# Designing a nanobody against a P-II family nitrogen regulator

The target was the P-II family nitrogen regulator from *Kiloniella laminariae*.

Target sequence: MSDKKQPKLVVIITESVIETTLLTDLEVLGVKGFTISDVRGRGHRGTRAGEWGIDGNIRIEIVCGESLSDQILAFLEQKYYDNYAMITYCSDVSVIRPEKFLG

Starting nanobody, numbered sequentially along the chain: QVQLQESGGGLVQPGGSLRLSCAASGSFFINLIAGWYRQTPGNQRELVATITDDGITFYADSLKGRFTISRENAENTVYLQMNSLKPEDTAIYYCKYAIKSRSGRASSYWGQGTQVTVSS

The predicted pose of the binder on its target:
Amino acid sequence: MSDKKQPKLVVIITESVIETTLLTDLEVLGVKGFTISDVRGRGHRGTRAGEWGIDGNIRIEIVCGESLSDQILAFLEQKYYDNYAMITYCSDVSVIRPEKFLG
Amino acid sequence: QVQLQESGGGLVQPGGSLRLSCAASGSFFINLIAGWYRQTPGNQRELVATITDDGITFYADSLKGRFTISRENAENTVYLQMNSLKPEDTAIYYCKYAIKSRSGRASSYWGQGTQVTVSS
């Protein structure tokens, strides 16, 4: 089977102030379901990523197919990464009844 | 290696129109998303518009309605139609492509930029 059958977990950790705008954009991209939580943490201190405060952050989790996961990551880099503190990563996951997530 | 070439910039009077083109050359597997940015001296590059490989578009809020992004996948070319141009649109315009190779590696590539100048 093609790697298009592999479910992905996309995790986005960013500033809570952009929650509404970000979720709207993700729905336009085709994200149908997500889990969001309030989180605390300390950000990266590198030259390209800003440090953001311990409070006022959200974590968004999206289970989806590889094609949508690739588009999400590329979209975030184009629209969000230059203007907001954001960490995004993607991993392979196993889910029950995966056909509902793979499109 | 992927290389991007912007064209279509130039001098135009206020109210005028320009169409920018960005042609990609090189070997790649999937063109995930493309976009246009602009930059004025002393400022950070700002996103103007993006377009996914299946045609979904996003625009900067301040520019919505005057600019239209489109793509021609058979020619690996992305366009920016700019209408009703204003002096504040004067900037260097850059295209950016996000590409996924056959190995699954994603990379972003920038063009060299094309100057757009709007003056009476």

All structures and outcomes described here came from computational predictions, not from measurements.

## The loops facing target Asp70 and Gln71

The first design changed binder aspartate 53 to leucine in CDR2, where the aspartate had been hydrogen-bonded to target Gln71. It outperformed the starting nanobody in silico and became the reference, the best design so far and the basis for further mutations. Leu53 rested against Gln71, binder Asp54 took up a hydrogen bond to that glutamine, and binder Leu47 reached target Gln78. The gain probably came from adding nonpolar contact while a neighbor supplied the polar one.

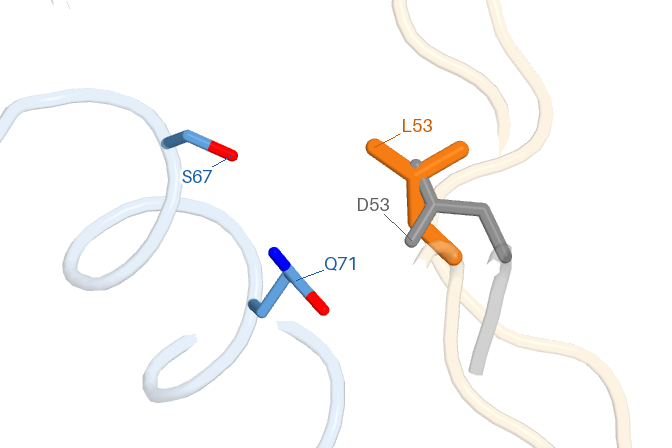
Aspartate 53 to leucine, with the old side chain in gray, the new one in orange, and target Ser67 and Gln71 in blue. The close-ups each come from a single predicted structure, whose polar contacts are dashed; a bond that most other predictions lack is treated as absent in the text.

Next came isoleucine 30 to leucine, at a CDR1 position with no lasting target contact. This design underperformed the reference in silico. Leu30 made no lasting contact either, but binder Leu47 and Thr50 no longer lay against target Gln78, nor Leu53 against Gln71. The altered branching may have shifted the loop and acted indirectly.

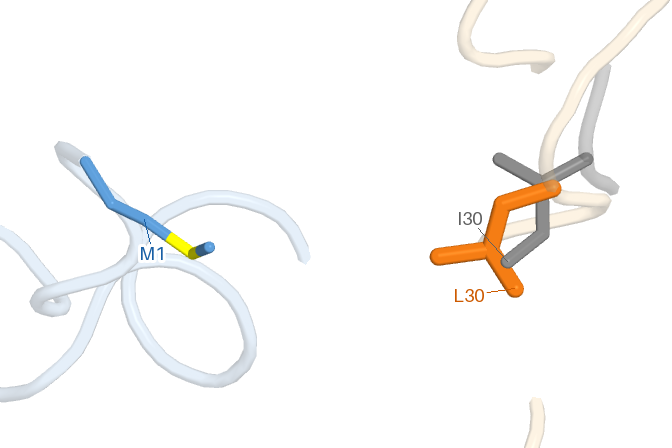
Isoleucine 30 to leucine, shown with target Met1.

In CDR3, alanine 106 to phenylalanine enlarged another residue that lacked a consistent target partner. The result outperformed the reference in silico and replaced it, so Leu53 and Phe106 both went forward. The ring lay against target Asp70 and Leu73. Covering this additional helical surface apparently outweighed the contacts lost between binder Ile33 and target Gln78, and between binder Leu47 and target Lys79.

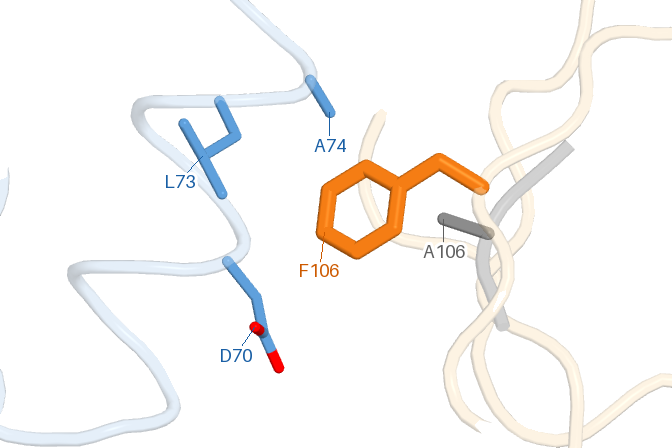
Alanine 106 to phenylalanine, with target Asp70, Leu73 and Ala74.

The mutation of aspartate 54 to asparagine removed the charge from the binder residue now hydrogen-bonded to target Gln71. In silico, the design underperformed. Asn54 only grazed the glutamine, and the bond was gone. Although the side chains are similar in shape, a carboxylate is a stronger hydrogen-bond acceptor than an amide, which may explain the preference.

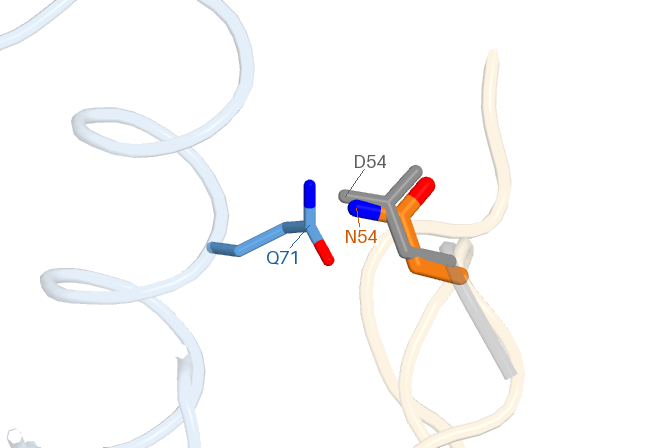
Aspartate 54 to asparagine, beside target Gln71.

Changing leucine 53 to serine put a small hydroxyl-bearing residue where the binder's leucine had leaned on target Gln71. The serine design underperformed in silico, even though Ser53 hydrogen-bonded to Gln71. Binder Ile33 and Tyr37 gained contacts with target Gln78, and Leu47 with target Lys79, while Thr50 lost its packing against Gln78. These additions seemingly could not replace leucine's nonpolar surface.

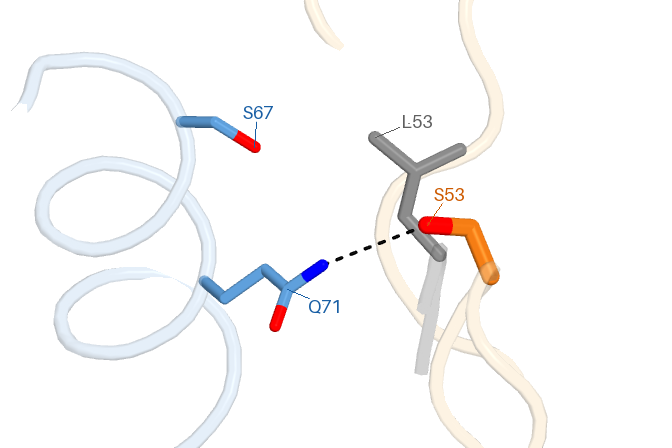
Leucine 53 to serine, with target Ser67 and Gln71.

Leucine 53 to histidine brought a ring to the same contact with target Gln71. This design underperformed the reference by a wide margin in silico. His53 scarcely reached the glutamine, although binder Ile33 gained contact with target Gln78. A flat, polar ring was probably a poor match for the space leucine had filled.

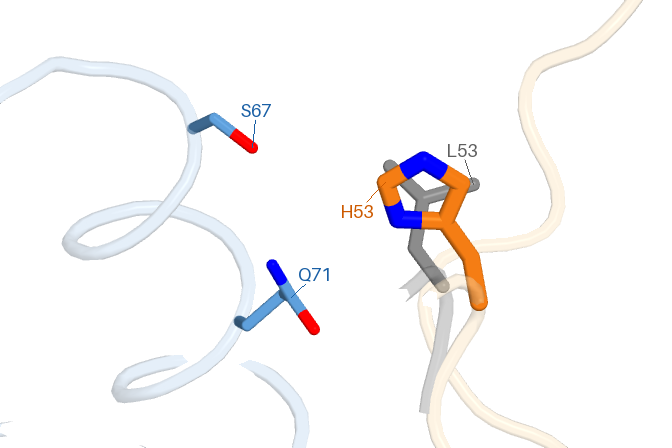
Leucine 53 to histidine, with target Ser67 and Gln71.

With leucine 53 to glutamine, the side chain resting on target Gln71 became a flexible amide. The design underperformed in silico. Binder Gln53 merely brushed target Ser67 and Gln71, and binder Thr50 lost its packing against target Gln78. Length alone appeared insufficient, perhaps because a polar tip is costly to remove from water without a good partner.

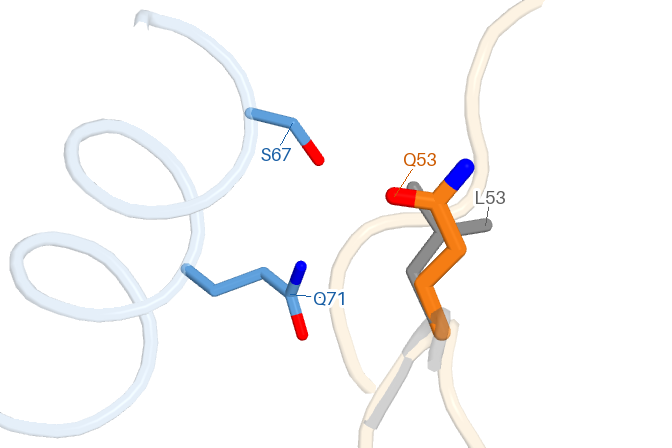
Leucine 53 to glutamine, with target Ser67 and Gln71.

In CDR3, lysine 100 to tyrosine replaced a residue that formed salt bridges with target Glu66 and Asp70 and also lay along Asp70. The design underperformed severely in silico, and the nanobody could not be placed reliably on the target. No new contacts could therefore be assigned, but losing the positive charge opposite this acidic patch was a likely cause.

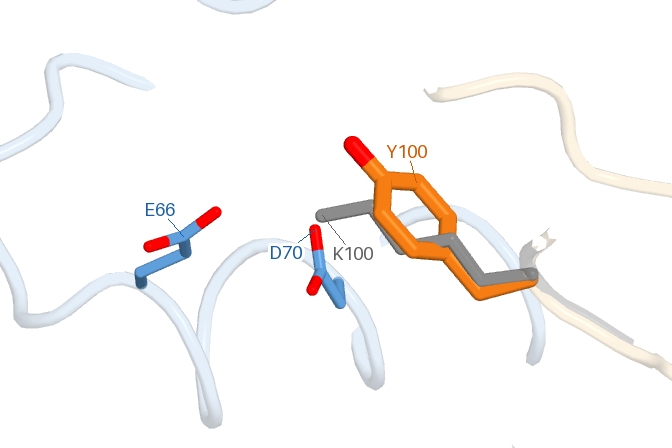
Lysine 100 to tyrosine, with the variant overlaid on the earlier design's pose beside target Glu66 and Asp70.

## CDR2 and the surface around target Val28 and Leu29

One design combined threonine 50 to asparagine with isoleucine 56 to valine. In the reference, binder Thr50 both touched and hydrogen-bonded to target Gln78, while Ile56 sat against target Val28. The pair performed about as well as the reference in silico and was not carried forward. Asn50 kept only the hydrogen bond, Val56 still met Val28, and binder Ile33 gained contact with Gln78. Each mutation may have been harmless, or their effects may have canceled.

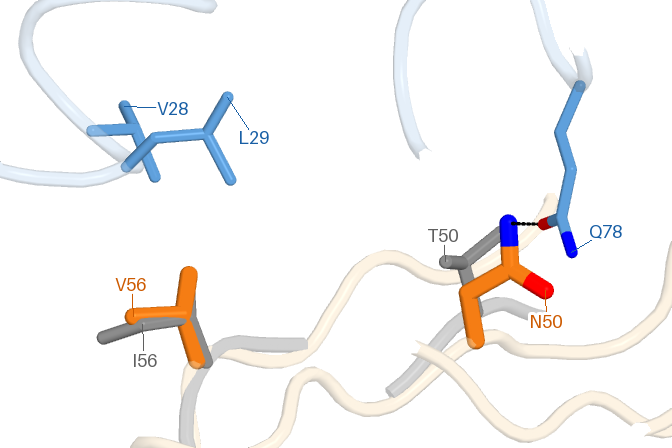
Threonine 50 to asparagine and isoleucine 56 to valine, with target Val28, Leu29 and Gln78.

Isoleucine 56 to leucine moved the branch point of the binder side chain touching target Val28. This isomer underperformed in silico. Leu56 contacted target Leu29 instead, suggesting that branching close to the backbone held nonpolar atoms in a better position against Val28.

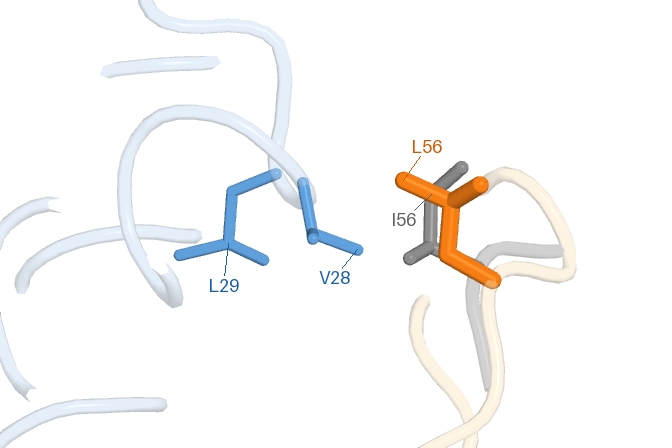
Isoleucine 56 to leucine, with target Val28 and Leu29.

Binder Thr52 had only skimmed target Leu29 and Gln71 before the mutation of threonine 52 to leucine. In silico, the new design greatly underperformed the reference. Leu52 pressed against both residues, but Gln71 lost its packing with binder Leu53 and its hydrogen bond with Asp54. Packing against target Gln78 also shifted from binder Thr50 to Ile33. The larger side chain probably made its own contacts by displacing those of its neighbors.

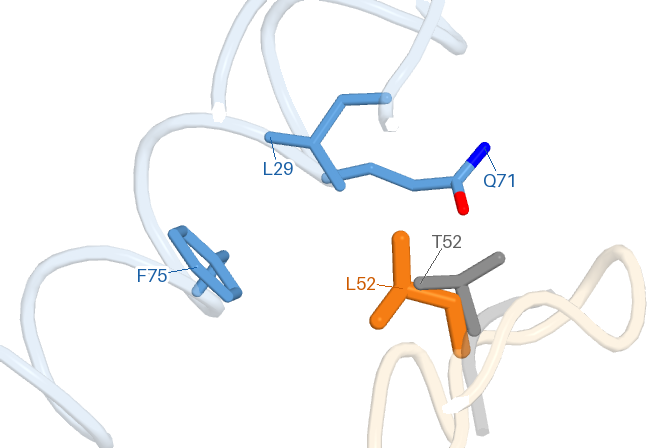
Threonine 52 to leucine, with target Leu29, Gln71 and Phe75.

Phenylalanine 58 to leucine removed a binder ring that spanned target Asp25, Val28, Leu29 and Phe75. The design underperformed in silico. Leu58 reached only Val28 and Phe75, and target Gln78 exchanged its contacts with binder Thr50 for others with Ile33, Tyr37 and Lys96. Leucine was presumably too small to cover a patch spread across neighboring helices.

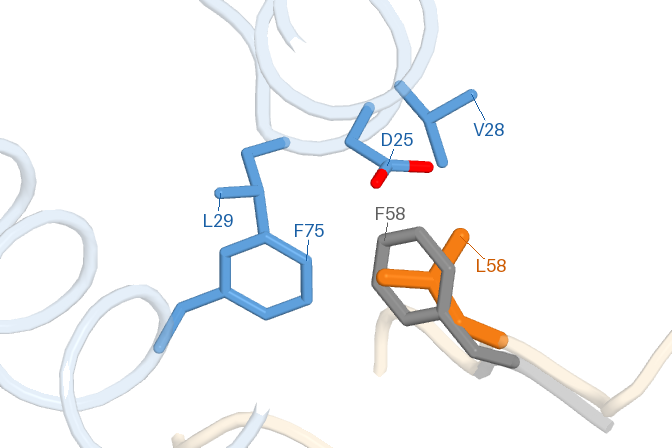
Phenylalanine 58 to leucine, with target Asp25, Val28, Leu29 and Phe75.

The binder's contact with target Gln71 was varied again by leucine 53 to methionine. This design roughly matched the reference in silico, and leucine stayed. Met53 preserved the packing against Gln71, while binder Leu47 regained target Lys79. Together with the aspartate, serine, histidine and glutamine results, this suggested a preference for a medium-sized nonpolar side chain.

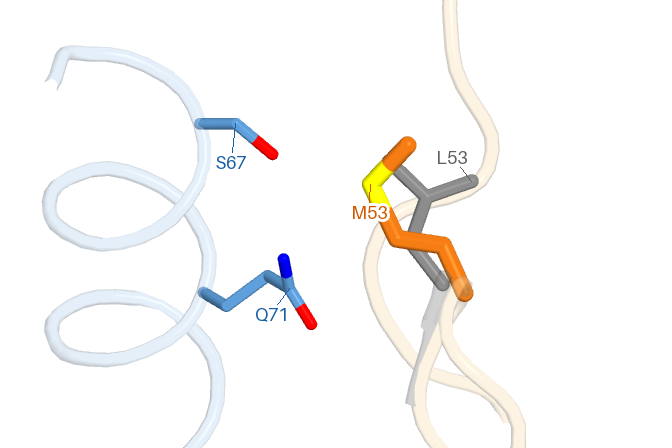
Leucine 53 to methionine, with target Ser67 and Gln71.

Isoleucine 56 to tyrosine placed an aromatic ring at the binder's contact with target Val28. The tyrosine design underperformed in silico. Tyr56 touched both Val28 and Leu29, but binder Thr50 lost its hydrogen bond and packing with target Gln78. The extra bulk may have nudged CDR2 out of position, consistent with a site suited to compact, beta-branched residues.

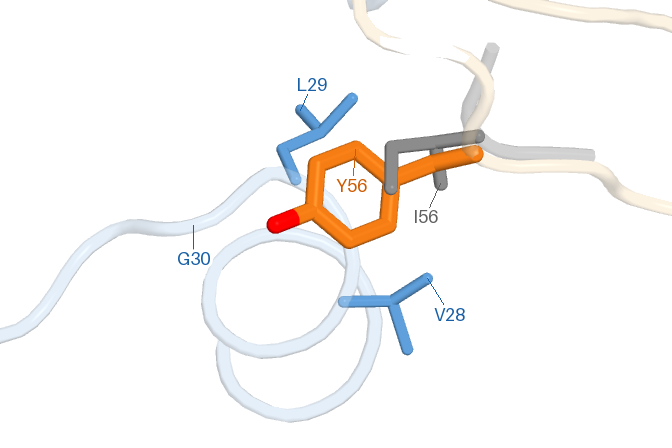
Isoleucine 56 to tyrosine, with target Val28, Leu29 and Gly30.

## The target helix from Asp70 to Gln78

The next design paired isoleucine 33 to valine in CDR1 with alanine 98 to threonine in CDR3. Ile33 had rested on target Ala74 and Phe75, whereas Ala98 made only glancing contact with Ala74. The combination outperformed the reference by a large margin in silico and became the new reference.

Val33 kept the earlier contacts, fitted against target Gln78 and hydrogen-bonded to it through the binder backbone. Thr98 met Ala74 and formed hydrogen bonds with target Glu77 and Gln78. The backbone of binder Gly35 also bonded to Gln78, and Tyr37 engaged that glutamine's side chain and backbone, while Thr50 let go of it. The smaller valine may have made room for Gln78 to enter a polar network completed by the new hydroxyl. Neither mutation was tested alone, so the credit belonged to the pair.

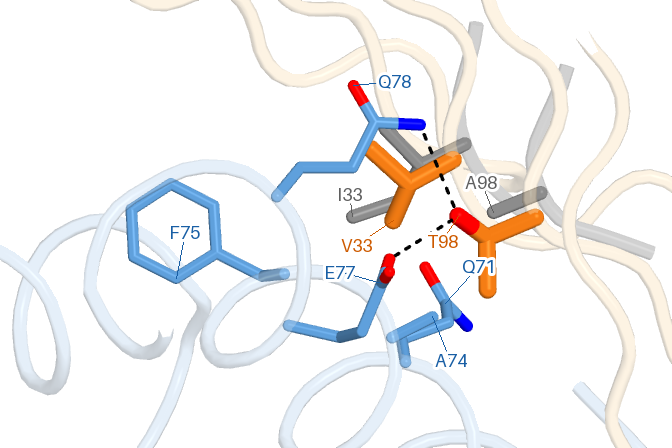
Isoleucine 33 to valine and alanine 98 to threonine, with target Gln71, Ala74, Phe75, Glu77 and Gln78.

On this background, leucine 32 to phenylalanine enlarged a CDR1 residue lying across target Asp70 and Ala74. In silico, the design underperformed. Phe32 retained only Asp70, and although binder Phe106 picked up Ala74, Leu53 lost its contact with target Gln71. The rigid ring probably fitted this stretch of helix less closely than leucine.

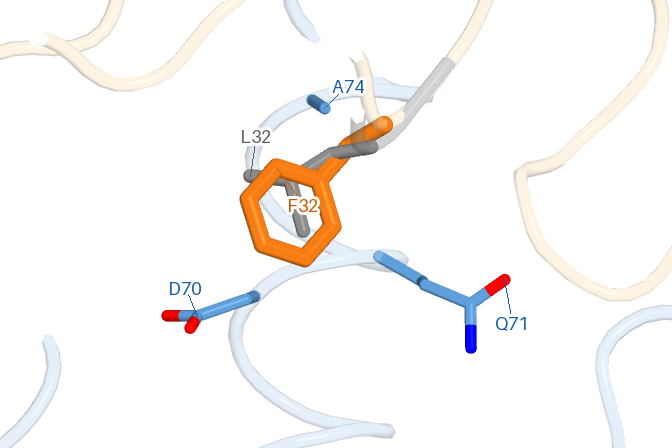
Leucine 32 to phenylalanine, with target Asp70, Gln71 and Ala74.

Threonine 52 to tryptophan replaced a binder residue that, in the current reference, hydrogen-bonded to target Gln71. The design underperformed heavily in silico and yielded no dependable binding arrangement, leaving no contacts to interpret. Considered alongside the leucine variant, it suggested that position 52 had little room for bulk.

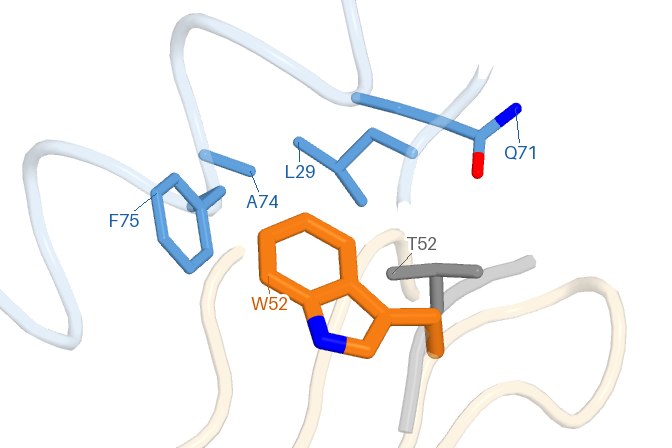
Threonine 52 to tryptophan, with target Leu29, Gln71, Ala74 and Phe75.

## The interface as a whole

The best design carried isoleucine 33 to valine, aspartate 53 to leucine, alanine 98 to threonine and alanine 106 to phenylalanine. It far outperformed the starting nanobody in silico, and its interface was predicted with confidence.

Final sequence: QVQLQESGGGLVQPGGSLRLSCAASGSFFINLVAGWYRQTPGNQRELVATITLDGITFYADSLKGRFTISRENAENTVYLQMNSLKPEDTAIYYCKYTIKSRSGRFSSYWGQGTQVTVSS

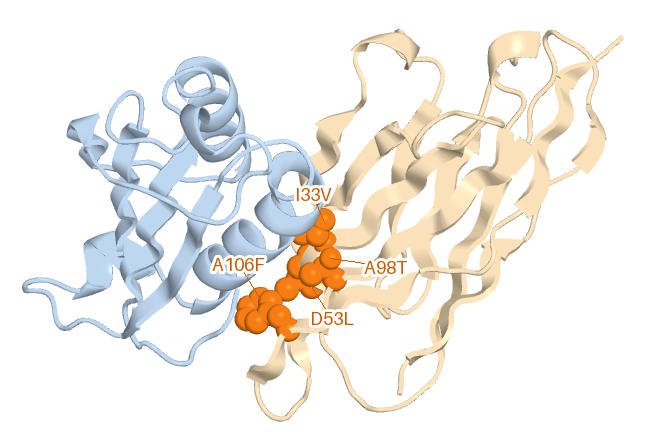
The final complex, with the target in pale blue, the binder in pale orange, and side chains that differ from the start as orange spheres.

The predictions favored a binder that followed the target helix from Glu66 to Lys79. At its acidic end, they favored a positive charge at binder position 100, with Leu32 and an aromatic residue at 106 covering the surface around target Asp70. Target Gln71 was best served by a small polar residue at binder position 52, leucine or methionine at 53, and aspartate at 54. Around target Glu77 and Gln78, the favored arrangement paired binder Val33 with Thr98, supported by hydrogen bonds from Gly35, Tyr37 and Ser108 and a salt bridge from Lys96 to Glu77. The neighboring nonpolar patch around target Val28 suited a beta-branched residue at binder position 56 and a broad ring at 58.

The changes to avoid in the binder, according to these predictions, were added bulk at 32, 52 or 56, polar side chains at 53, a smaller side chain at 58, and loss of charge at 54 or 100. Even exchanging isoleucine for leucine at 30 or 56 was unfavorable, so side-chain shape appeared to matter alongside size and polarity.